Side-chain changes in a nanobody modelled against an RsbRD N-terminal domain-containing protein

The target was the RsbT co-antagonist protein RsbRD N-terminal domain-containing protein from Verrucomicrobiota, or possibly one domain of it.

Target sequence: MNRKSLDQILGRMEHHLECWKQFNDYMSLARTKKYGPEDETQFLEIKCVLTQELELILAQLDNVPISREEVHTLIAAIPSIRYLSELNEGNLKTLENQWHKMFMNWQAVLGQLKVRREEQEGQNFLGRIFGTKAKPVDK

Starting nanobody, numbered sequentially along the chain: QVQLVESGGGLVQPGGSLRLSCAASRSLLSILRMGWYRQAPGKERESVASHRKLGPPKYADSVKGRFTISRDNAKNTVYLQMNSLKPEDTAVYYCTTKSIRSYPDSWGQGTQVTVSS

Modelled complex:
Amino acid sequence: MNRKSLDQILGRMEHHLECWKQFNDYMSLARTKKYGPEDETQFLEIKCVLTQELELILAQLDNVPISREEVHTLIAAIPSIRYLSELNEGNLKTLENQWHKMFMNWQAVLGQLKVRREEQEGQNFLGRIFGTKAKPVDK
Amino acid sequence: QVQLVESGGGLVQPGGSLRLSCAASRSLLSILRMGWYRQAPGKERESVASHRKLGPPKYADSVKGRFTISRDNAKNTVYLQMNSLKPEDTAVYYCTTKSIRSYPDSWGQGTQVTVSS
């Protein structure tokens, strides 16, 4: 993957993770029972974006340790914030655990992509300044 | 794409205060995260403060307790209140947004903050 494509997918992945964080914020909001129609509209928008972005990411990356079915199952299990707010504690915790596992897997993908970019930057930076010597990538 | 316009920069003495504003061309309700970065001459751009729609704000250690980020959704504006300013805070300050529907992130043109006697 060239540098431009790697930077693009890194930005996409960071955006995707922020959308998953906001999804979790709505799960937390459901526990408070203090939500309204605007929150439901935004929750639906997040689910749509997550679904669309999943396909873009899977088209750009091979060997992603997150299954399409796992993502679709989690999203489909939560049709609304109200549905979530009416679940018993056991079922709610099950969904929160599924989200946490999903989020940690996405974080691992992001971490691997960042390591790959640092390796490319280290090679390019040292090549420009010190010829072919390689040194640790800066932050 | 969201257009961002920063204002409120200027020259201030050490210990003084400034309030930066960032006006967005579109509703902040579709924005996942708003943030402030800064870049001093010869240094890399660094995150200063960020604010998720529903989460608590986050700050760089160097500004905690002195800077406060806030948002006014009715005005589509994000603010950075900067108190107890130090010469080390001298930089160009940039507003940035992460939108639900778009990549890449939007950035403003920057506003200069100079803390000097």
């Amino acid at each position: 993957m060239n540098r431009k494509s790697l930077d693009q997918i890194l930005g996409r992945m960071e955006h995707h993770l922020e959308c998953w964080k906001q999804f979790n914020d709505y799960m937390s909001l459901a526990r408070t029972k203090k939500y309204g129609p605007e929150d439901e509209t935004q929750f639906l928008e997040i689910k749509c974006v997550l679904t669309q972005e999943l396909e873009l990411i899977l088209a750009q990356l091979d060997n992603v340790p997150i299954s399409r079915e796992e993502v679709h199952t989690l999203i489909a299990a939560i049709p609304s914030i109200r549905y979530l707010s009416e679940l018993n504690e056991g079922n709610l915790k099950t969904l929160e655990n599924q989200w946490h596992k999903m989020f940690m897997n996405w974080q691992a993908v992001l971490g691997q992509l960042k390591v790959r970019r640092e390796e490319q930057e280290g090679q390019n930076f040292l090549g420009r300044i010190f010829g072919t010597k390689a040194k640790p990538v800066d932050k | 794409q969201v257009q961002l316009v920063e204002s409120g920069g200027g020259l201030v003495q050490p210990g003084g205060s400034l309030r930066l504003s960032c006006a967005a061309s579109r509703s902040l309700l579709s924005i996942l995260r708003m943030g402030w970065y800064r870049q001093a001459p010869g240094k890399e751009r660094e995150s200063v403060a960020s604010h998720r729609k529903l989460g608590p704000p986050k700050y760089a250690d160097s500004v905690k307790g002195r800077f406060t980020i806030s948002r006014d959704n009715a005005k589509n504006t994000v603010y950075l209140q900067m108190n107890s300013l130090k010469p080390e805070d001298t930089a160009v300050y940039y507003c940035t947004t992460k939108s639900i529907r778009s990549y890449p992130d939007s950035w403003g043109q920057g506003t200069q903050v100079t803390v000097s006697s």

All structures and binding outcomes were predicted by computation, and none was measured experimentally.

The first step introduced Asp105Pro in the binder's CDR3, where the aspartate had no steady contact with the target. With this mutation, the binder was predicted to rank below the starting design, which remained the baseline. The variant could not be placed reliably on the target, perhaps because proline restricted the shape of the loop.

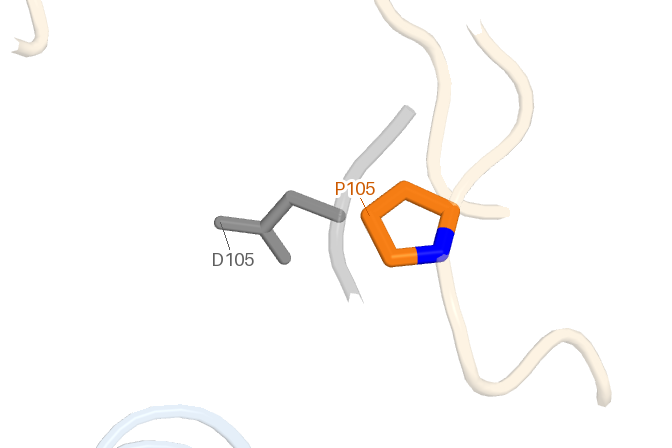
Asp105Pro, with the old side chain in gray and the new one in orange; target residues, blue in close-ups, were too distant to be drawn here. In every panel, a dashed line is a polar contact in that particular model; some don't hold up in repeat predictions, and the text doesn't count them.

Leu29Asp replaced a CDR1 leucine that lay against target Glu38 and hydrogen-bonded through its backbone to target Gln42. The modelled complex appeared more stable, and this variant became the baseline. Asp29 made no steady contact, but the backbone of binder Ile31 now bonded to target Gln22, and binder Tyr103 packed against and hydrogen-bonded to target Arg12, while binder Lys98 left target His15. The benefit may therefore have come from a resettling of the loops.

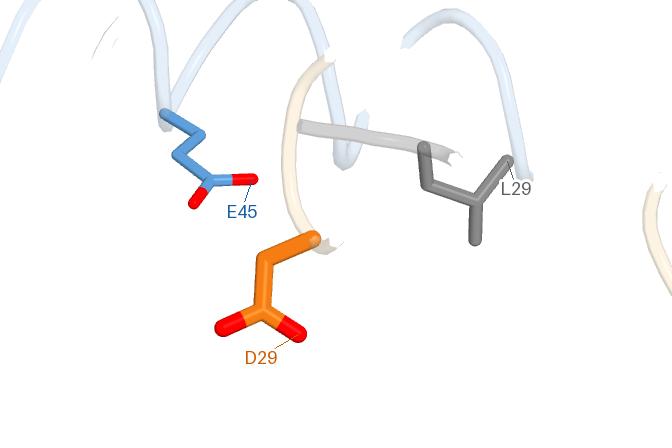
Leu29Asp near target Glu45, with the old binder laid onto the new pose.

Gly55Ala added a methyl group at a CDR2 position with no lasting target contact. In simulations, the variant was predicted to bind about as favorably as the baseline, and it was not carried forward. Alanine also found no partner, which probably explained the tolerance. Elsewhere, binder Arg52 gained packing against target Lys21, while the two newly acquired hydrogen bonds disappeared.

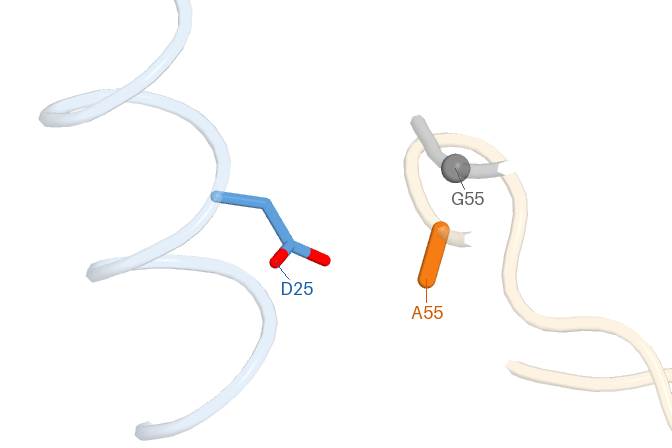
Gly55Ala beside target Asp25.

Lys53Arg changed a CDR2 lysine that hydrogen-bonded to target Gln42. The predicted consequence was weakened binding, so lysine was kept. Arginine lay against Gln42, hydrogen-bonded to target Tyr26 and formed a salt bridge with target Asp39, and the backbone of binder Asp29 bonded to Gln42. However, binder Ile31 lost its bond to target Gln22, suggesting that accommodating the larger group disturbed CDR1.

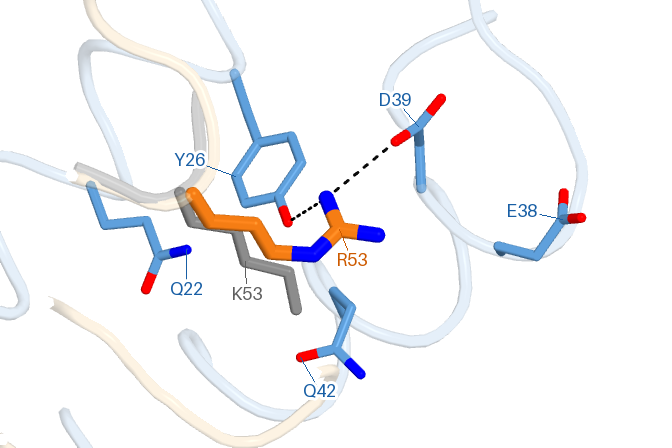
Lys53Arg among target Gln22, Tyr26, Glu38, Asp39 and Gln42.

Tyr103Pro replaced the CDR3 tyrosine that rested on target Arg12 and His15 and hydrogen-bonded to the former. With proline, the binder was expected to rank far below the baseline. No dependable pose emerged, plausibly because proline could supply neither the broad aromatic surface nor the hydroxyl group.

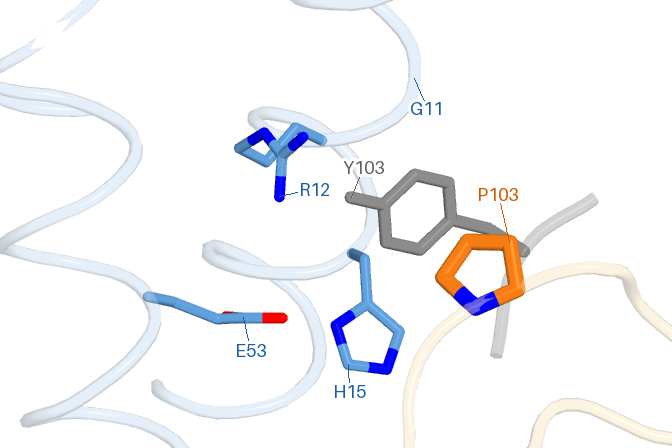
Tyr103Pro with target Gly11, Arg12, His15 and Glu53.

Ile31Pro altered the CDR1 residue whose backbone bonded to target Gln22. Carrying this mutation, the computed complex appeared far less stable than the baseline, and its arrangement was uncertain. Proline lacks an amide hydrogen and constrains the backbone, either of which could have disrupted this part of the loop.

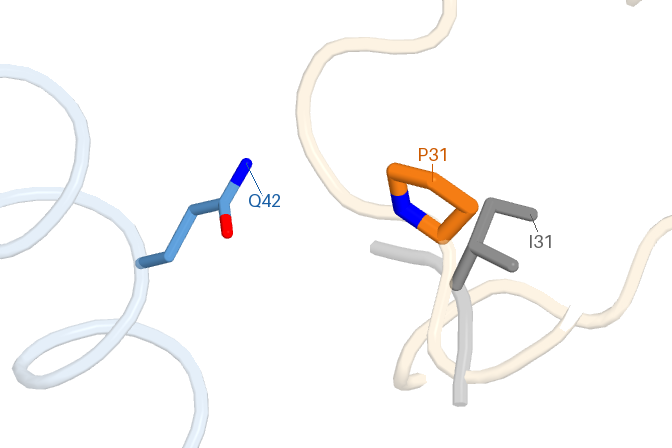
Ile31Pro near target Gln42.

The next step, Lys98Leu, exchanged a CDR3 lysine that packed against target Glu18. In simulations, the variant was predicted to bind far more favorably, and it became the baseline, with Asp29 retained. Leucine touched both Glu18 and target His15, and binder Arg33 no longer sat close to the like charge of target Lys21. The lysine had formed no salt bridge with Glu18, so a nonpolar side chain probably filled the space without the cost of burying a charge.

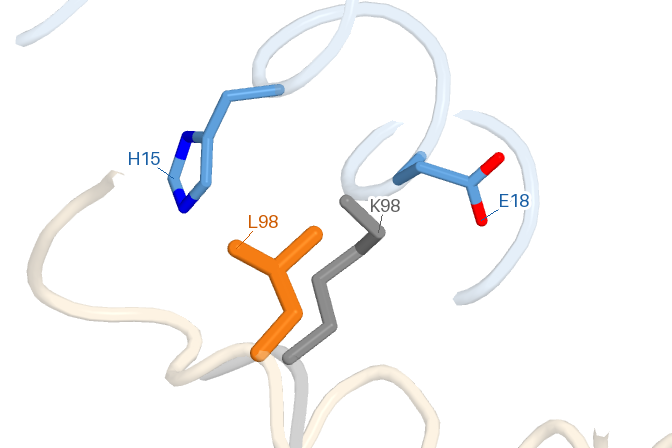
Lys98Leu with target His15 and Glu18.

Arg101Leu placed leucine at another CDR3 position, where arginine packed against target Glu45 and formed a salt bridge with it. The predicted result was greatly weakened binding, and the mutation was dropped. The variant had no well-defined pose, consistent with a need for the charge pair, which leucine could not form.

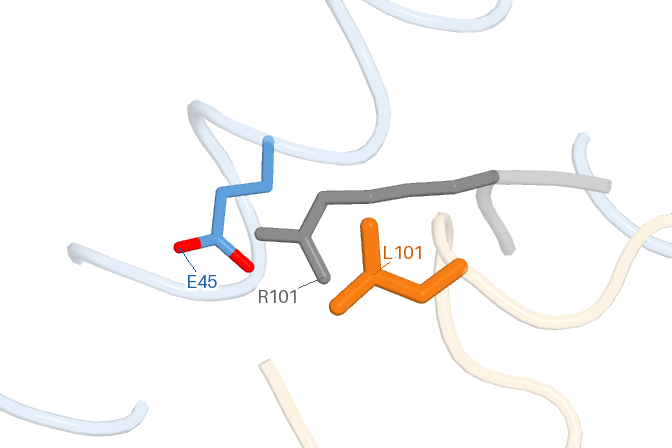
Arg101Leu beside target Glu45.

Leu54Val shortened a CDR2 side chain that rested against target Asp25 and Tyr26. With valine, the binder was predicted to rank below the baseline. Valine kept both contacts and added target Leu29, while binder Lys53 and Arg101 gained packing against target Gln42 and Val49, respectively. Binder Ile31 lost its bond to target Gln22, so the shorter, β-branched residue may have shifted the binder unfavorably.

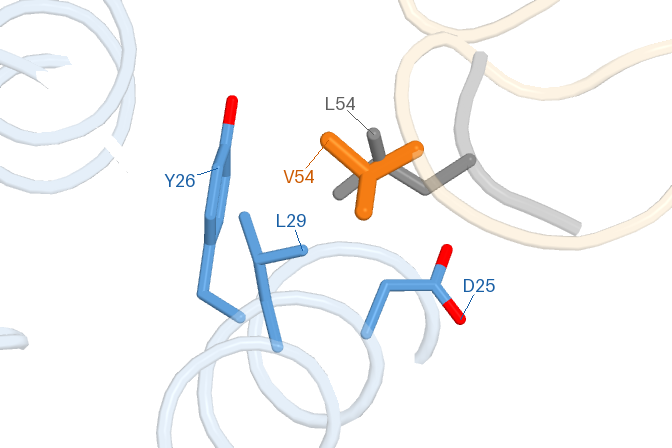
Leu54Val with target Asp25, Tyr26 and Leu29.

Ser30Gly changed a CDR1 serine that only grazed target Gln42 and Glu45. The modelled complex appeared far less stable than the baseline, with no reliable placement of the binder. Such faint contacts did not explain an effect this large, although glycine may have made the loop too flexible.

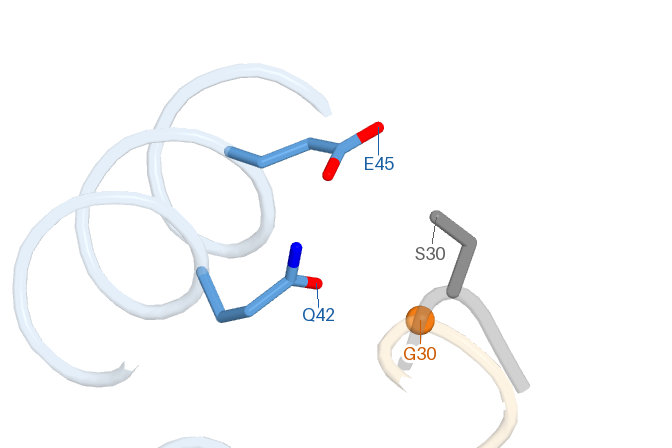
Ser30Gly near target Gln42 and Glu45, with the variant laid onto the earlier design's pose.

Lys53Arg was then tried on the baseline containing Leu98, in which the lysine lightly brushed target Gln22, Tyr26 and Gln42. In simulations, the variant was predicted to bind less favorably, and it was set aside. Arginine hydrogen-bonded to Tyr26 and lay against Gln42, this time without a salt bridge. The bond from binder Ile31 to Gln22 was again lost, supporting the idea that arginine here unsettled CDR1.

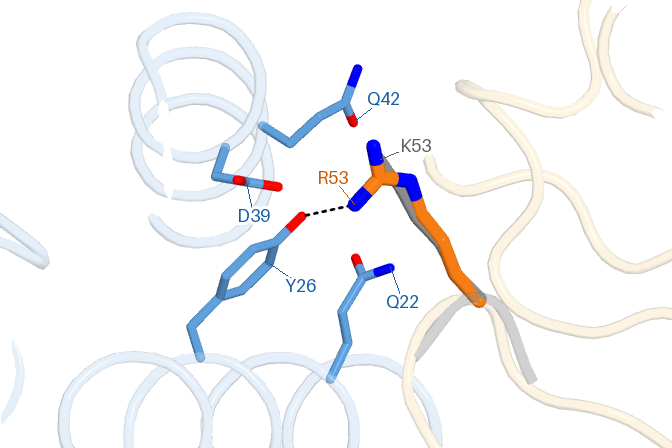
Lys53Arg among target Gln22, Tyr26, Asp39 and Gln42.

Ser99Glu introduced a negative charge at a CDR3 position whose backbone hydrogen-bonded to target His15. The computed consequence was strengthened binding, and Glu99 joined Asp29 and Leu98 in the baseline. The backbone bond persisted, while binder Arg101 gained packing against target Val49 and a hydrogen bond to target Gln52. The glutamate side chain had no target partner, so it probably acted indirectly, perhaps through the conformation of CDR3.

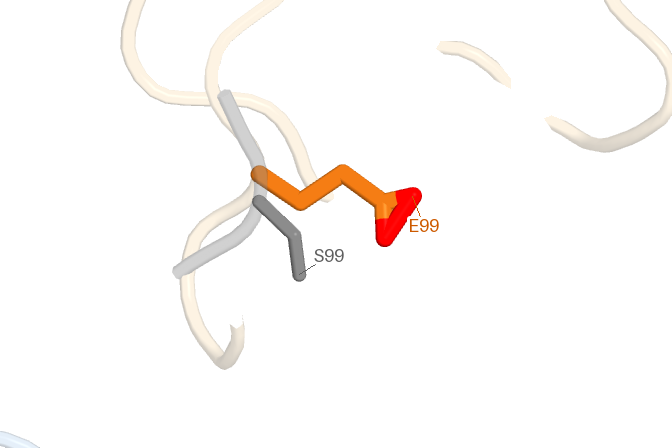
Ser99Glu, with no target residue near enough to be drawn.

Leu32Ser replaced a CDR1 leucine nestled among target His15, Glu18, Cys19 and Gln22. With serine, the binder was expected to rank far below the baseline. No convincing pose was obtained, presumably because a small polar side chain left this patch of helix uncovered.

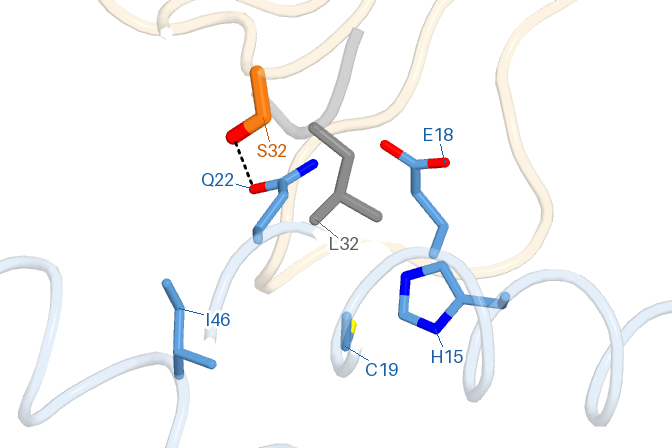
Leu32Ser with target His15, Glu18, Cys19, Gln22 and Ile46.

Leu54Val recurred on the baseline containing Glu99, where the leucine still lay against target Asp25 and Tyr26. The predicted complex appeared less stable, and leucine was retained. As before, valine added target Leu29 and binder Lys53 packed against target Gln42. The backbones of binder Ile31 and Ser102 lost their bonds to target Gln22 and His15, respectively, and binder Leu32 left target Glu18, suggesting a displacement that spread beyond CDR2.

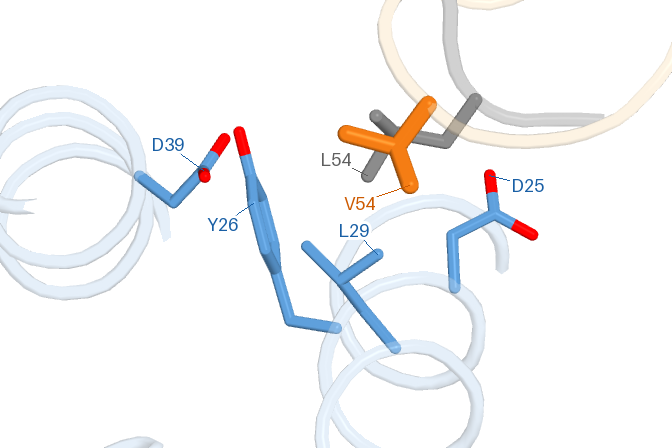
Leu54Val with target Asp25, Tyr26, Leu29 and Asp39.

Tyr103Arg exchanged the tyrosine that now covered target Gly11, Arg12 and His15 and hydrogen-bonded to Arg12. In simulations, the variant was predicted to bind far less favorably than the baseline and had no trustworthy pose. Repulsion from Arg12 may have contributed, but the similar result with proline pointed to loss of the tyrosine ring as the shared cause.

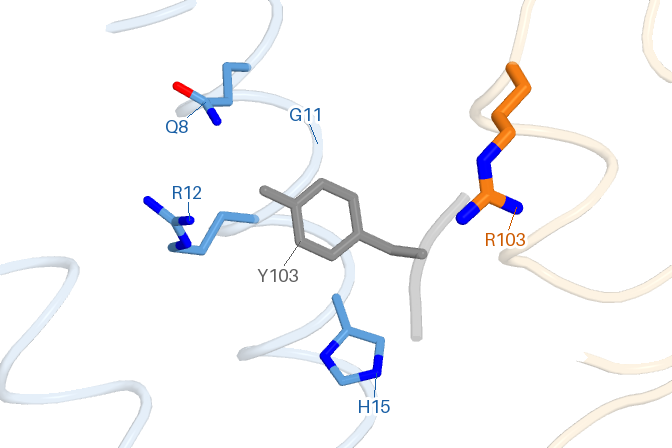
Tyr103Arg with target Gln8, Gly11, Arg12 and His15, the variant laid onto the earlier design's pose.

Arg33Asp reversed the charge of a CDR1 residue that formed a salt bridge with target Glu18. Binding was predicted to be greatly weakened, and arginine stayed. The binder's position became uncertain, probably because an attractive pair had given way to two negative charges.

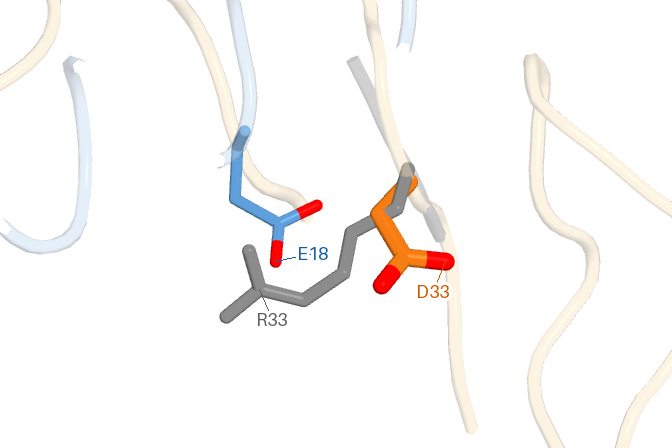
Arg33Asp beside target Glu18, with the variant laid onto the earlier design's pose.

Arg33Tyr put a neutral aromatic residue in place of the same arginine paired with target Glu18. With tyrosine, the binder was predicted to rank far below the baseline, again without a reliable pose. Since neutral and acidic replacements both fared poorly, loss of the salt bridge was a likelier explanation than repulsion alone.

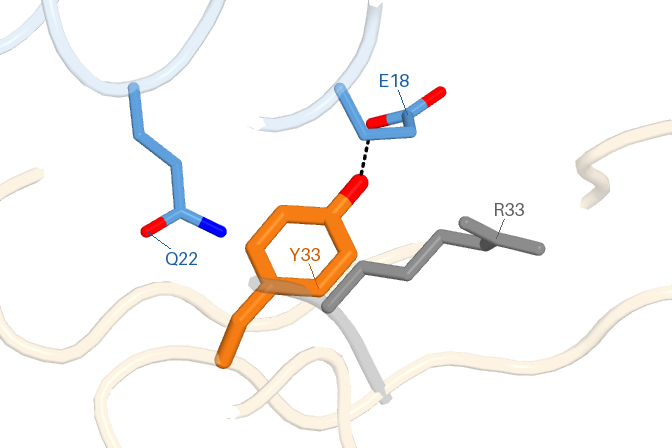
Arg33Tyr with target Glu18 and Gln22.

The best design overall carried Leu29Asp, Lys98Leu and Ser99Glu. It had a confidently modelled interface and was predicted to bind far more favorably than the starting nanobody.

Final sequence: QVQLVESGGGLVQPGGSLRLSCAASRSLDSILRMGWYRQAPGKERESVASHRKLGPPKYADSVKGRFTISRDNAKNTVYLQMNSLKPEDTAVYYCTTLEIRSYPDSWGQGTQVTVSS

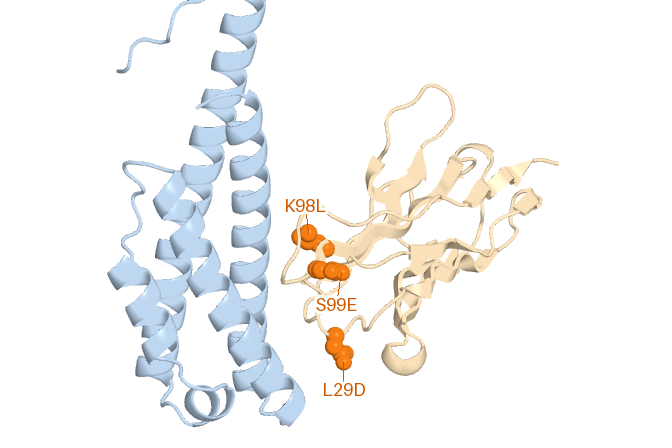
The whole final complex, with the target in pale blue, the binder in pale orange and the side chains that differ from the start as orange spheres.

Taken together, the predictions favored a binder that covered the helical surface around target His15 and Glu18 with nonpolar side chains, namely leucines at binder positions 32 and 98, and extended toward target Gly11 and Arg12 with tyrosine at 103. Around this patch, they favored arginines at binder positions 33 and 101, paired with target Glu18 and Glu45. Binder Arg52 paired with target Asp25, and binder Ile100 lay against target Glu45, Ile46 and Val49, although neither position was varied. Backbone hydrogen bonds completed the interface, running from binder residues 99, 100 and 102 to target His15 and from binder Ile31 to target Gln22.

Elsewhere in the binder, the predictions favored acidic residues at 29 and 99, apparently for indirect reasons and despite the nearness of Asp29 to target Glu38. They preferred lysine to arginine at 53 and leucine to valine at 54, where extra local contacts came with losses elsewhere. They disfavored proline at 31, 103 or 105, glycine at 30, a small polar residue at 32, arginine at 103, and removal of the positive charge at 33 or 101.